A phenylalanine on a strand, with glutamates and aspartates around it, marks this site on the target, a glyoxalase-like domain protein from Alphaproteobacteria. The binder was a nanobody, numbered here sequentially along its chain. All structures and changes in binding described below were predicted, and none was measured.

Target sequence: MFDHVEFTVSDISAAYAFYAPIFTAIGAEVAFFDVGAGELGIEMGGVTAFLITEGKATKPHLHICFKATGKKVVETAYQGAITGGGRCNGGPGYRDHYEPGYYAAYVFDPDGHNIEILFREPQC

Starting nanobody: QVQLVESGGGLVRTGGSLRLSCAASGSDSTIRLAKWYRQAPGLQREWIATILSSGKTKYASSVEGRFTGSRENEETVYLYLNNLEPEDTAVYYCEVKIRGRFGFYWGQGTQVTVSS

Predicted complex (target, then binder):
């Protein structure tokens, strides 16, 4: 679906600490990180790129949901984001009032972007 | 202004090898992320390799083991094409993220033709 996404954050080092553990948990990889230039690039699958630059943080605040391959991935990403300076907006757990098997976590990045990590359980 | 040029294409026999080059020029032309694509006539563009700033490279399954990506320096990357087959005939493109620049830059492409 996405070829690439680019947005701005107020502090690239803070963004690295927050986003890197999330992307690692979902199977993406840091493609480049340069504090002096204020740049962070994430790559997944050879094609998809998330590009983050330092500047005036993107407004209004974003909501981005990343797909996870399992509940443990949701939990690992959430914990990494919290340790990396995120602020909890809903811990890992089922949201069955949305749909059965909707397992998600929500965390604000340092600029207040609402980041969701989601695993949809296969239904028998 | 940054300019991006692919080169090294040509006509080779089946089993032959080529080295493609992707070079950025202009002021402050550091390549952060490079992707190689190819497009055969009448087909959609196909991703084939991605080279990270560290030099680590990822490949499409169609070329893994035959093609090798590498970084020459901050402004130039290569794609080594080995054991070429007629199905590898295409225009080869690089798409790059340049330090400090918005979006991606594409080259004009370099033609690779593999004869029987």

The starting design met the target with all three CDR loops and the framework residue Trp47. Each round tested one mutation against the working design, the best up to that point.

## Round 1: phenylalanine 102 to arginine

The binder's Phe102, in CDR3, rested against the target's Glu6. With arginine there, predicted affinity increased, and the mutation was kept. Arg102 only grazed the target's Glu6 and Thr8, while the binder's Lys97 gained a salt bridge to the target's Glu39. A positive charge probably suited this acidic surface better than an aromatic ring, even without close pairing.

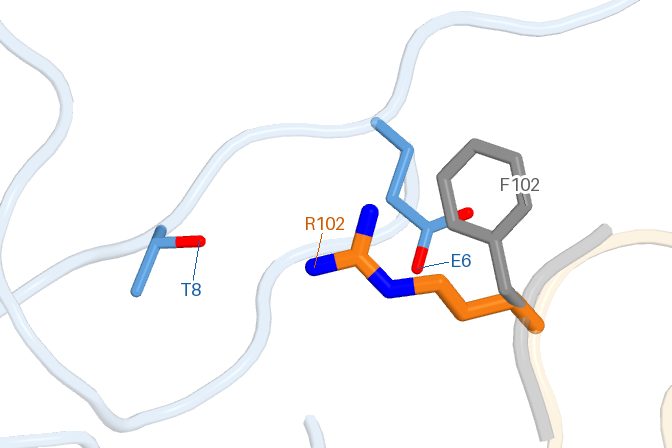
Phenylalanine 102 to arginine near the target's Glu6 and Thr8, with the old side chain gray, the new one orange and target residues blue. Throughout, dashed lines are the polar contacts of just the one model drawn; some don't hold up in repeat predictions, and the text doesn't count them.

## Round 2: arginine 32 to glutamine

In CDR1, Arg32 lay against the target's Phe32 and Asp34 and formed salt bridges with Asp34 and Glu39. The glutamine variant was far less likely to bind, by the model, and was dropped. It had no reliable pose to inspect. At this stage, the design may have had little attraction to spare for the acidic site.

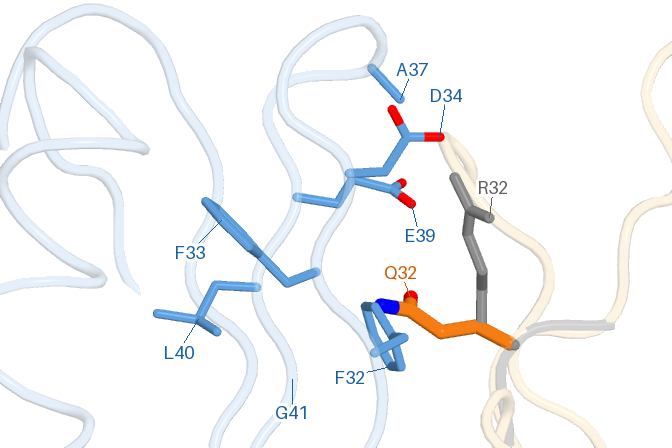
Arginine 32 to glutamine, overlaid on the earlier pose, with the target's Phe32, Asp34, Ala37 and Glu39.

## Round 3: lysine 97 to asparagine

Lys97 in CDR3 touched the target's Phe32 and Leu51 and paired with its Glu39. The predicted effect of asparagine was strongly negative, so lysine stayed. The variant could not be placed with confidence. Lysine offers a hydrocarbon stem for nonpolar neighbours and a charged tip for an acid, and short, neutral asparagine probably replaced neither.

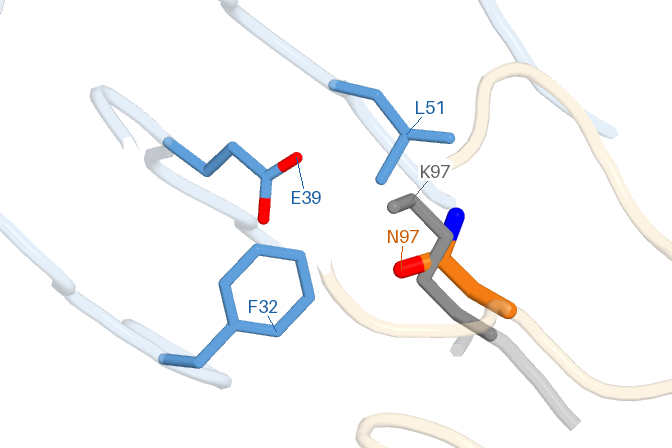
Lysine 97 to asparagine, with the target's Phe32, Glu39 and Leu51.

## Round 4: glutamate 95 to lysine

The binder's Glu95, in CDR3, sat close to the like charge of the target's Asp3. Lysine was favored by the calculation and joined Arg102 in the working design. It formed a salt bridge with Asp3, so the likely cause was repulsion turning into attraction. The binder's Lys35 also gained a salt bridge to the target's Glu43 and a hydrogen bond to its Gly46 backbone. Against Glu43, the binder's Thr50 gained packing and its Lys58 lost it.

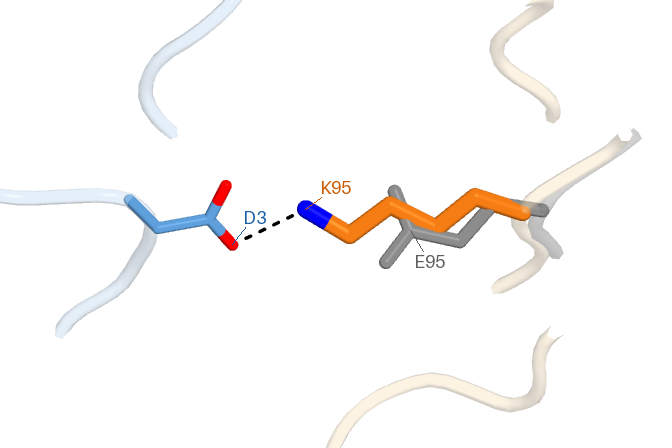
Glutamate 95 to lysine, with the target's Asp3.

## Round 5: phenylalanine 104 to leucine

The ring of Phe104 in CDR3 covered the target's His4 and Ala49. The leucine variant was predicted to bind worse and was set aside. Leu104 touched His4 and Leu51 but missed Ala49, and the binder's Arg32 lost its salt bridge to the target's Glu39. A broad, flat ring seemed to fit this patch better than a smaller, branched chain.

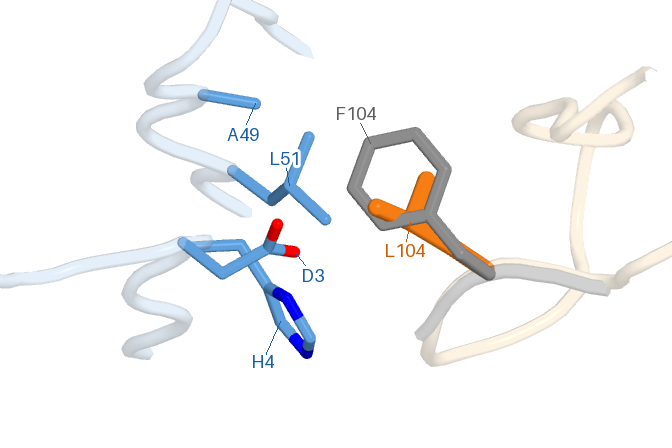
Phenylalanine 104 to leucine, with the target's Asp3, His4, Ala49 and Leu51.

## Round 6: lysine 56 to arginine

Lys56 in CDR2 lay along the target's Glu29 and formed a salt bridge with it. Arginine left predicted affinity essentially unchanged, and lysine was retained. Arg56 made the same contacts, suggesting that either long, positive side chain could serve here.

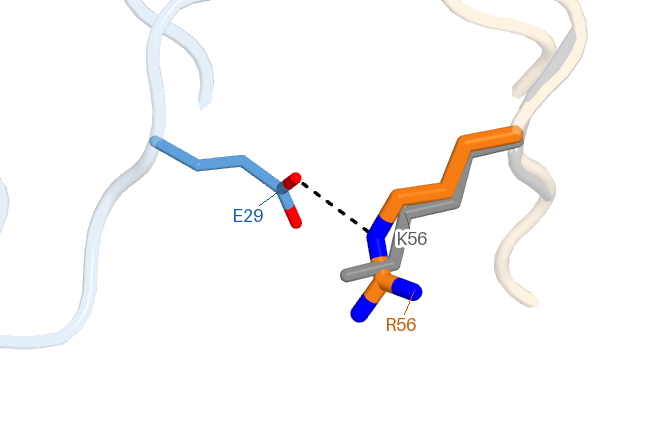
Lysine 56 to arginine, with the target's Glu29.

## Round 7: lysine 35 to arginine

Lys35 in CDR1 paired with the target's Glu43 and hydrogen-bonded to the backbone of its Gly46 and Val47. With arginine, predicted affinity decreased, and the mutation was discarded. Arg35 kept those interactions, added a hydrogen bond to the target's Thr48 backbone and pressed against Gly46 and Val47. The contacts did not explain the loss, though a bulkier tip may have been awkward so near the backbone.

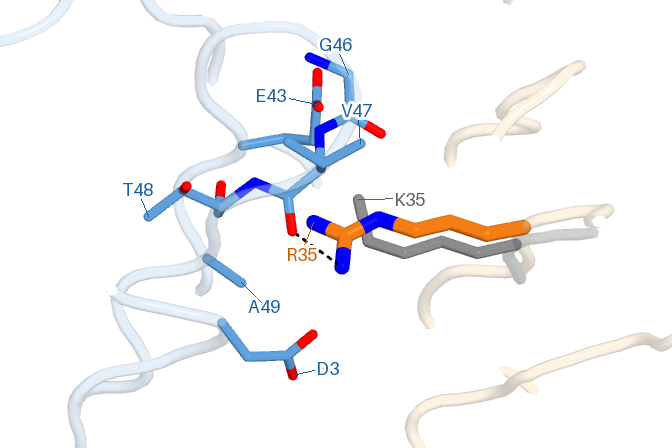
Lysine 35 to arginine, with the target's Glu43, Gly46, Val47 and Thr48.

## Round 8: threonine 50 to valine

Thr50 in CDR2 touched the target's Glu43 and Gly46 and hydrogen-bonded to the Gly46 backbone. The predicted effect of valine was about neutral, and the working design kept threonine. Val50 touched only Gly46, without the hydrogen bond, and the binder's Lys35 lost its salt bridge to Glu43. Valine closely matches threonine in shape, so size probably mattered more here than the hydroxyl.

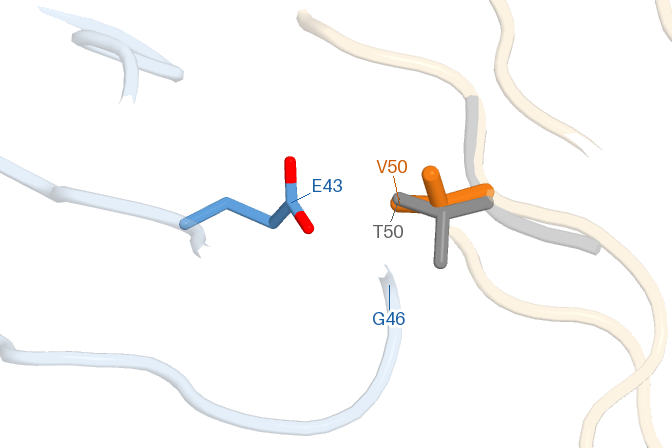
Threonine 50 to valine, with the target's Glu43 and Gly46.

## Round 9: threonine 50 to leucine

The same Thr50, set against the target's Glu43 and Gly46, was next changed to leucine. This was disfavored by the calculation and was not adopted. Leu50 touched only Glu43, with which the binder's Leu52 lost its packing and Lys58 its salt bridge. The longer side chain apparently disturbed its neighbours, consistent with a preference for a compact residue.

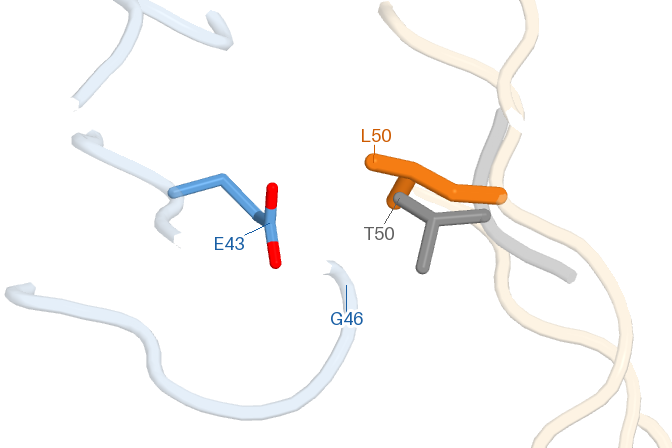
Threonine 50 to leucine, with the target's Glu43 and Gly46.

## Round 10: leucine 33 to asparagine

Leu33 in CDR1 nestled against the target's Ala31 and Phe32. With asparagine, the nanobody was predicted to bind far worse, so leucine remained. No dependable pose emerged. A polar amide was probably a poor partner for this nonpolar patch, where it would have shed water for little return.

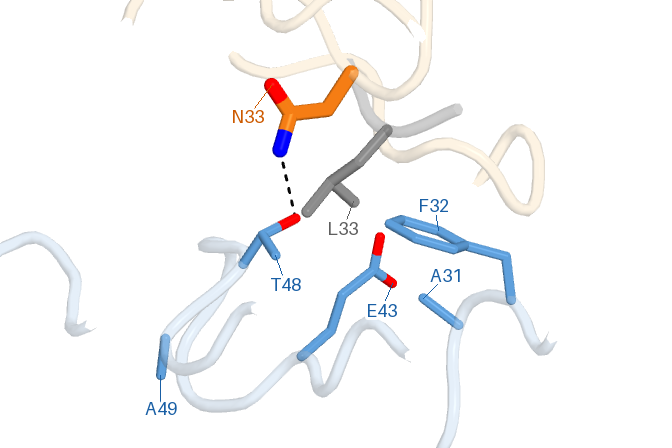
Leucine 33 to asparagine, with the target's Ala31, Phe32 and nearby residues.

## Round 11: lysine 35 to tryptophan

Lys35, which linked the target's Glu43 and its Gly46 and Val47 backbone, was replaced with tryptophan. Predicted affinity decreased sharply, and the mutation was rejected. Trp35 merely leaned on Glu43. In CDR3, Gly103 lost its hydrogen bond to the target's Glu6, and Phe104 lost contact with the target's Ala49. Together with the arginine result, this suggested a position suited to a slender, positive side chain.

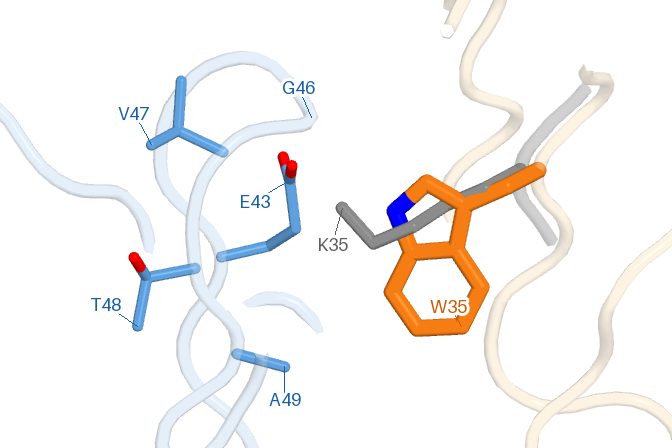
Lysine 35 to tryptophan, with the target's Glu43, Gly46, Val47 and Ala49.

## Round 12: arginine 101 to phenylalanine

Arg101 in CDR3 made only glancing contact with the target's Glu39. Phenylalanine was strongly disfavored by the calculation, and arginine stayed. The variant had no trustworthy pose, and so faint a contact could not account for the loss. Arginine may have contributed through longer-range attraction or the shape of the loop.

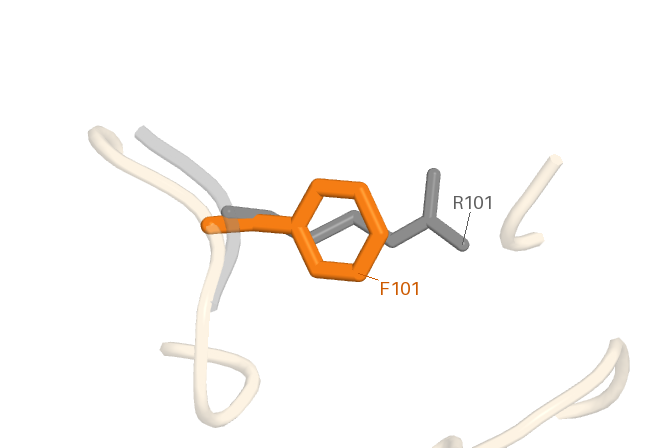
Arginine 101 to phenylalanine, overlaid on the earlier pose, with no target residue near enough to be drawn.

## Round 13: leucine 33 to alanine

Leu33, the binder's contact with the target's Ala31 and Phe32, was shortened to alanine. The predicted effect was large and negative, and the working design was unchanged. As with asparagine, no convincing pose was found. Since alanine is itself nonpolar, the position apparently needed hydrophobic bulk enough to fill the space.

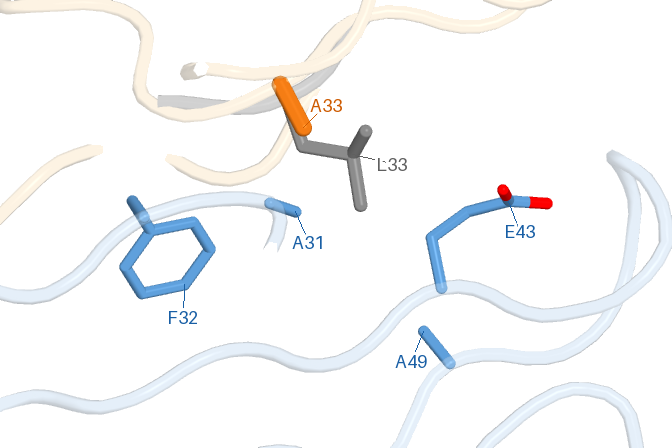
Leucine 33 to alanine, overlaid on the earlier pose, with the target's Ala31, Phe32, Glu43 and Ala49.

## Round 14: phenylalanine 104 to methionine

Methionine was tried in place of Phe104, whose ring lay on the target's His4 and Ala49. By the model, this variant was less likely to bind, and it was not kept. Met104 touched only His4. Both aliphatic replacements had lost Ala49, which pointed to the breadth of the ring as the useful feature.

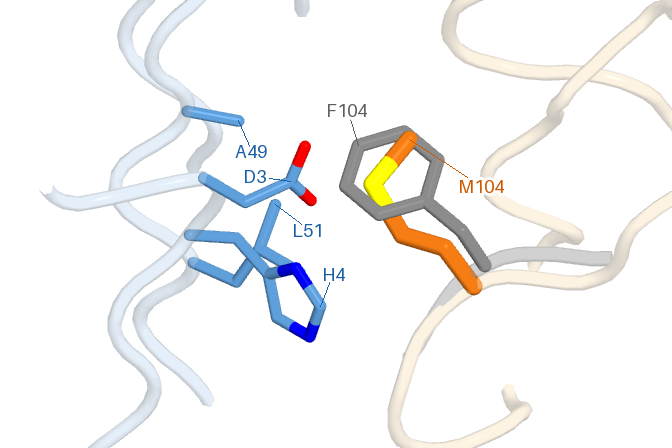
Phenylalanine 104 to methionine, with the target's Asp3, His4, Ala49 and Leu51.

## Round 15: arginine 32 to glutamine

The mutation from round 2 was repeated, now with Lys95 in the binder. Arg32 again touched the target's Phe32 and paired with its Asp34 and Glu39. This time the variant was predicted to bind better, and it became the working design. Gln32 kept the Phe32 contact and hydrogen-bonded to Glu39.

The two backgrounds differed only at position 95. Reversing that charge may have secured the pose enough to make Arg32 dispensable, although the contacts did not show why glutamine then surpassed it.

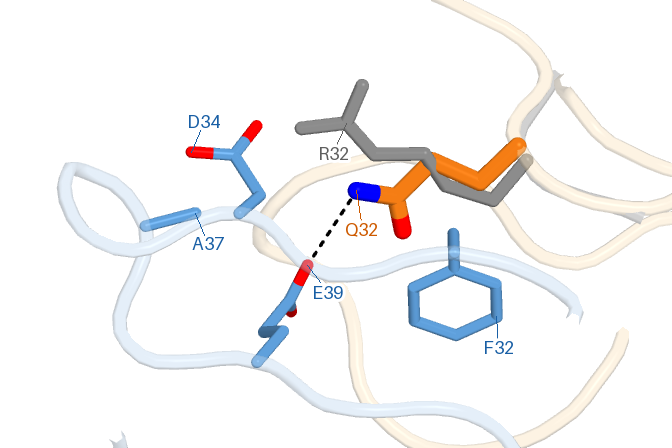
Arginine 32 to glutamine, with the target's Phe32, Asp34, Ala37 and Glu39.

## Round 16: glycine 100 to aspartate

Gly100 in CDR3 hydrogen-bonded through its backbone to the target's Glu39. Aspartate had a negative predicted effect and was dropped. The hydrogen bond survived, but the new carboxylate sat near that of Glu39, probably introducing the kind of repulsion relieved in round 4.

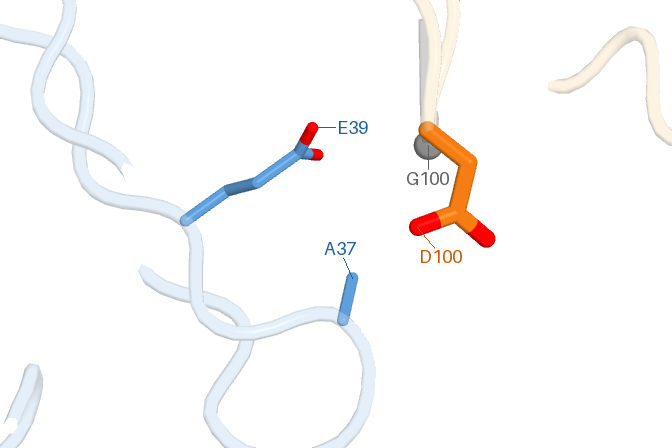
Glycine 100 to aspartate, with the target's Ala37 and Glu39.

## Round 17: serine 53 to lysine

Ser53 in CDR2 touched the target's Phe32 and hydrogen-bonded to the Ala31 backbone through both its own backbone and its side chain. Predicted affinity increased with lysine, which was carried forward. Lys53 kept the backbone bond and the Phe32 contact but lost the side-chain bond, while the binder's Gln32 gained a hydrogen bond to the target's Asp34. Lysine formed no salt bridge, so the gain may have come from general charge attraction or the adjustment at Gln32.

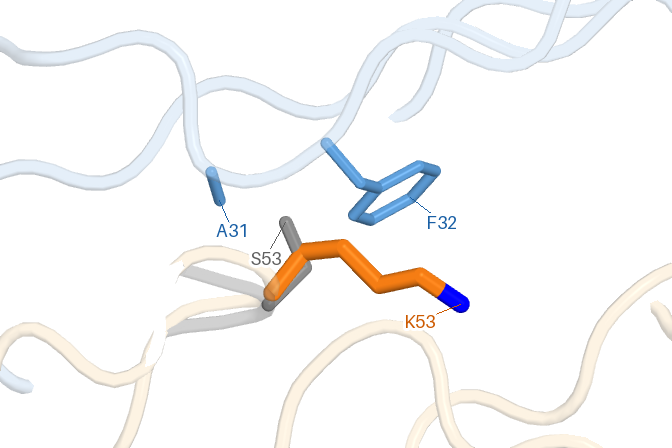
Serine 53 to lysine, with the target's Ala31 and Phe32.

## The final design

The best design overall combined phenylalanine 102 to arginine, glutamate 95 to lysine, arginine 32 to glutamine and serine 53 to lysine. It was predicted to bind far better than the start, with a confidently modelled interface. In it, Arg102 formed a salt bridge with the target's Glu6 and a hydrogen bond with its Thr53, and the binder's Arg99 paired with the target's Asp34.

Final nanobody: QVQLVESGGGLVRTGGSLRLSCAASGSDSTIQLAKWYRQAPGLQREWIATILKSGKTKYASSVEGRFTGSRENEETVYLYLNNLEPEDTAVYYCKVKIRGRRGFYWGQGTQVTVSS

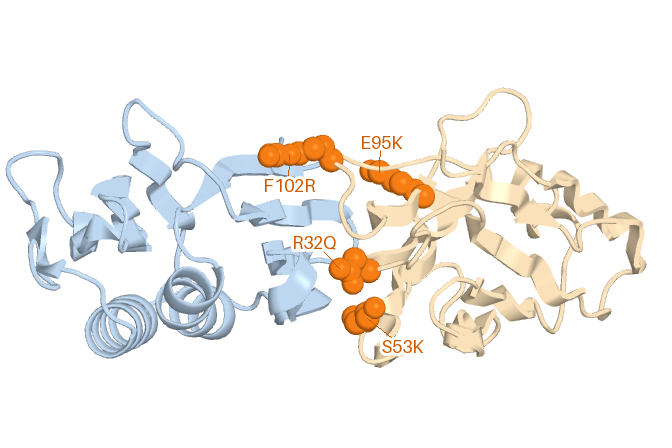
The final complex, with the target pale blue, the binder pale orange and the side chains that differ from the start as orange spheres.

## What this target wants

The predictions favored positive side chains facing the target's acids: binder Lys95 at Asp3, Lys97 at Glu39, Arg102 at Glu6, and lysine or arginine at binder position 56 for Glu29. They also preferred Lys35 by the target's Val47 backbone, Lys53, and Arg101 despite its slight contact. The nonpolar contacts called for a full-sized hydrophobe, binder Leu33, against the target's Ala31 and Phe32, and an aromatic ring, binder Phe104, over its His4 and Ala49. Binder position 50 suited compact threonine or valine, while glutamine at 32 was favored only once Lys95 was present.

The calculations argued against acids at binder positions 95 and 100, extra bulk at 35 and 50, a small or polar residue at 33, aliphatic substitutes at 104, and the neutral replacements tried at 97 and 101.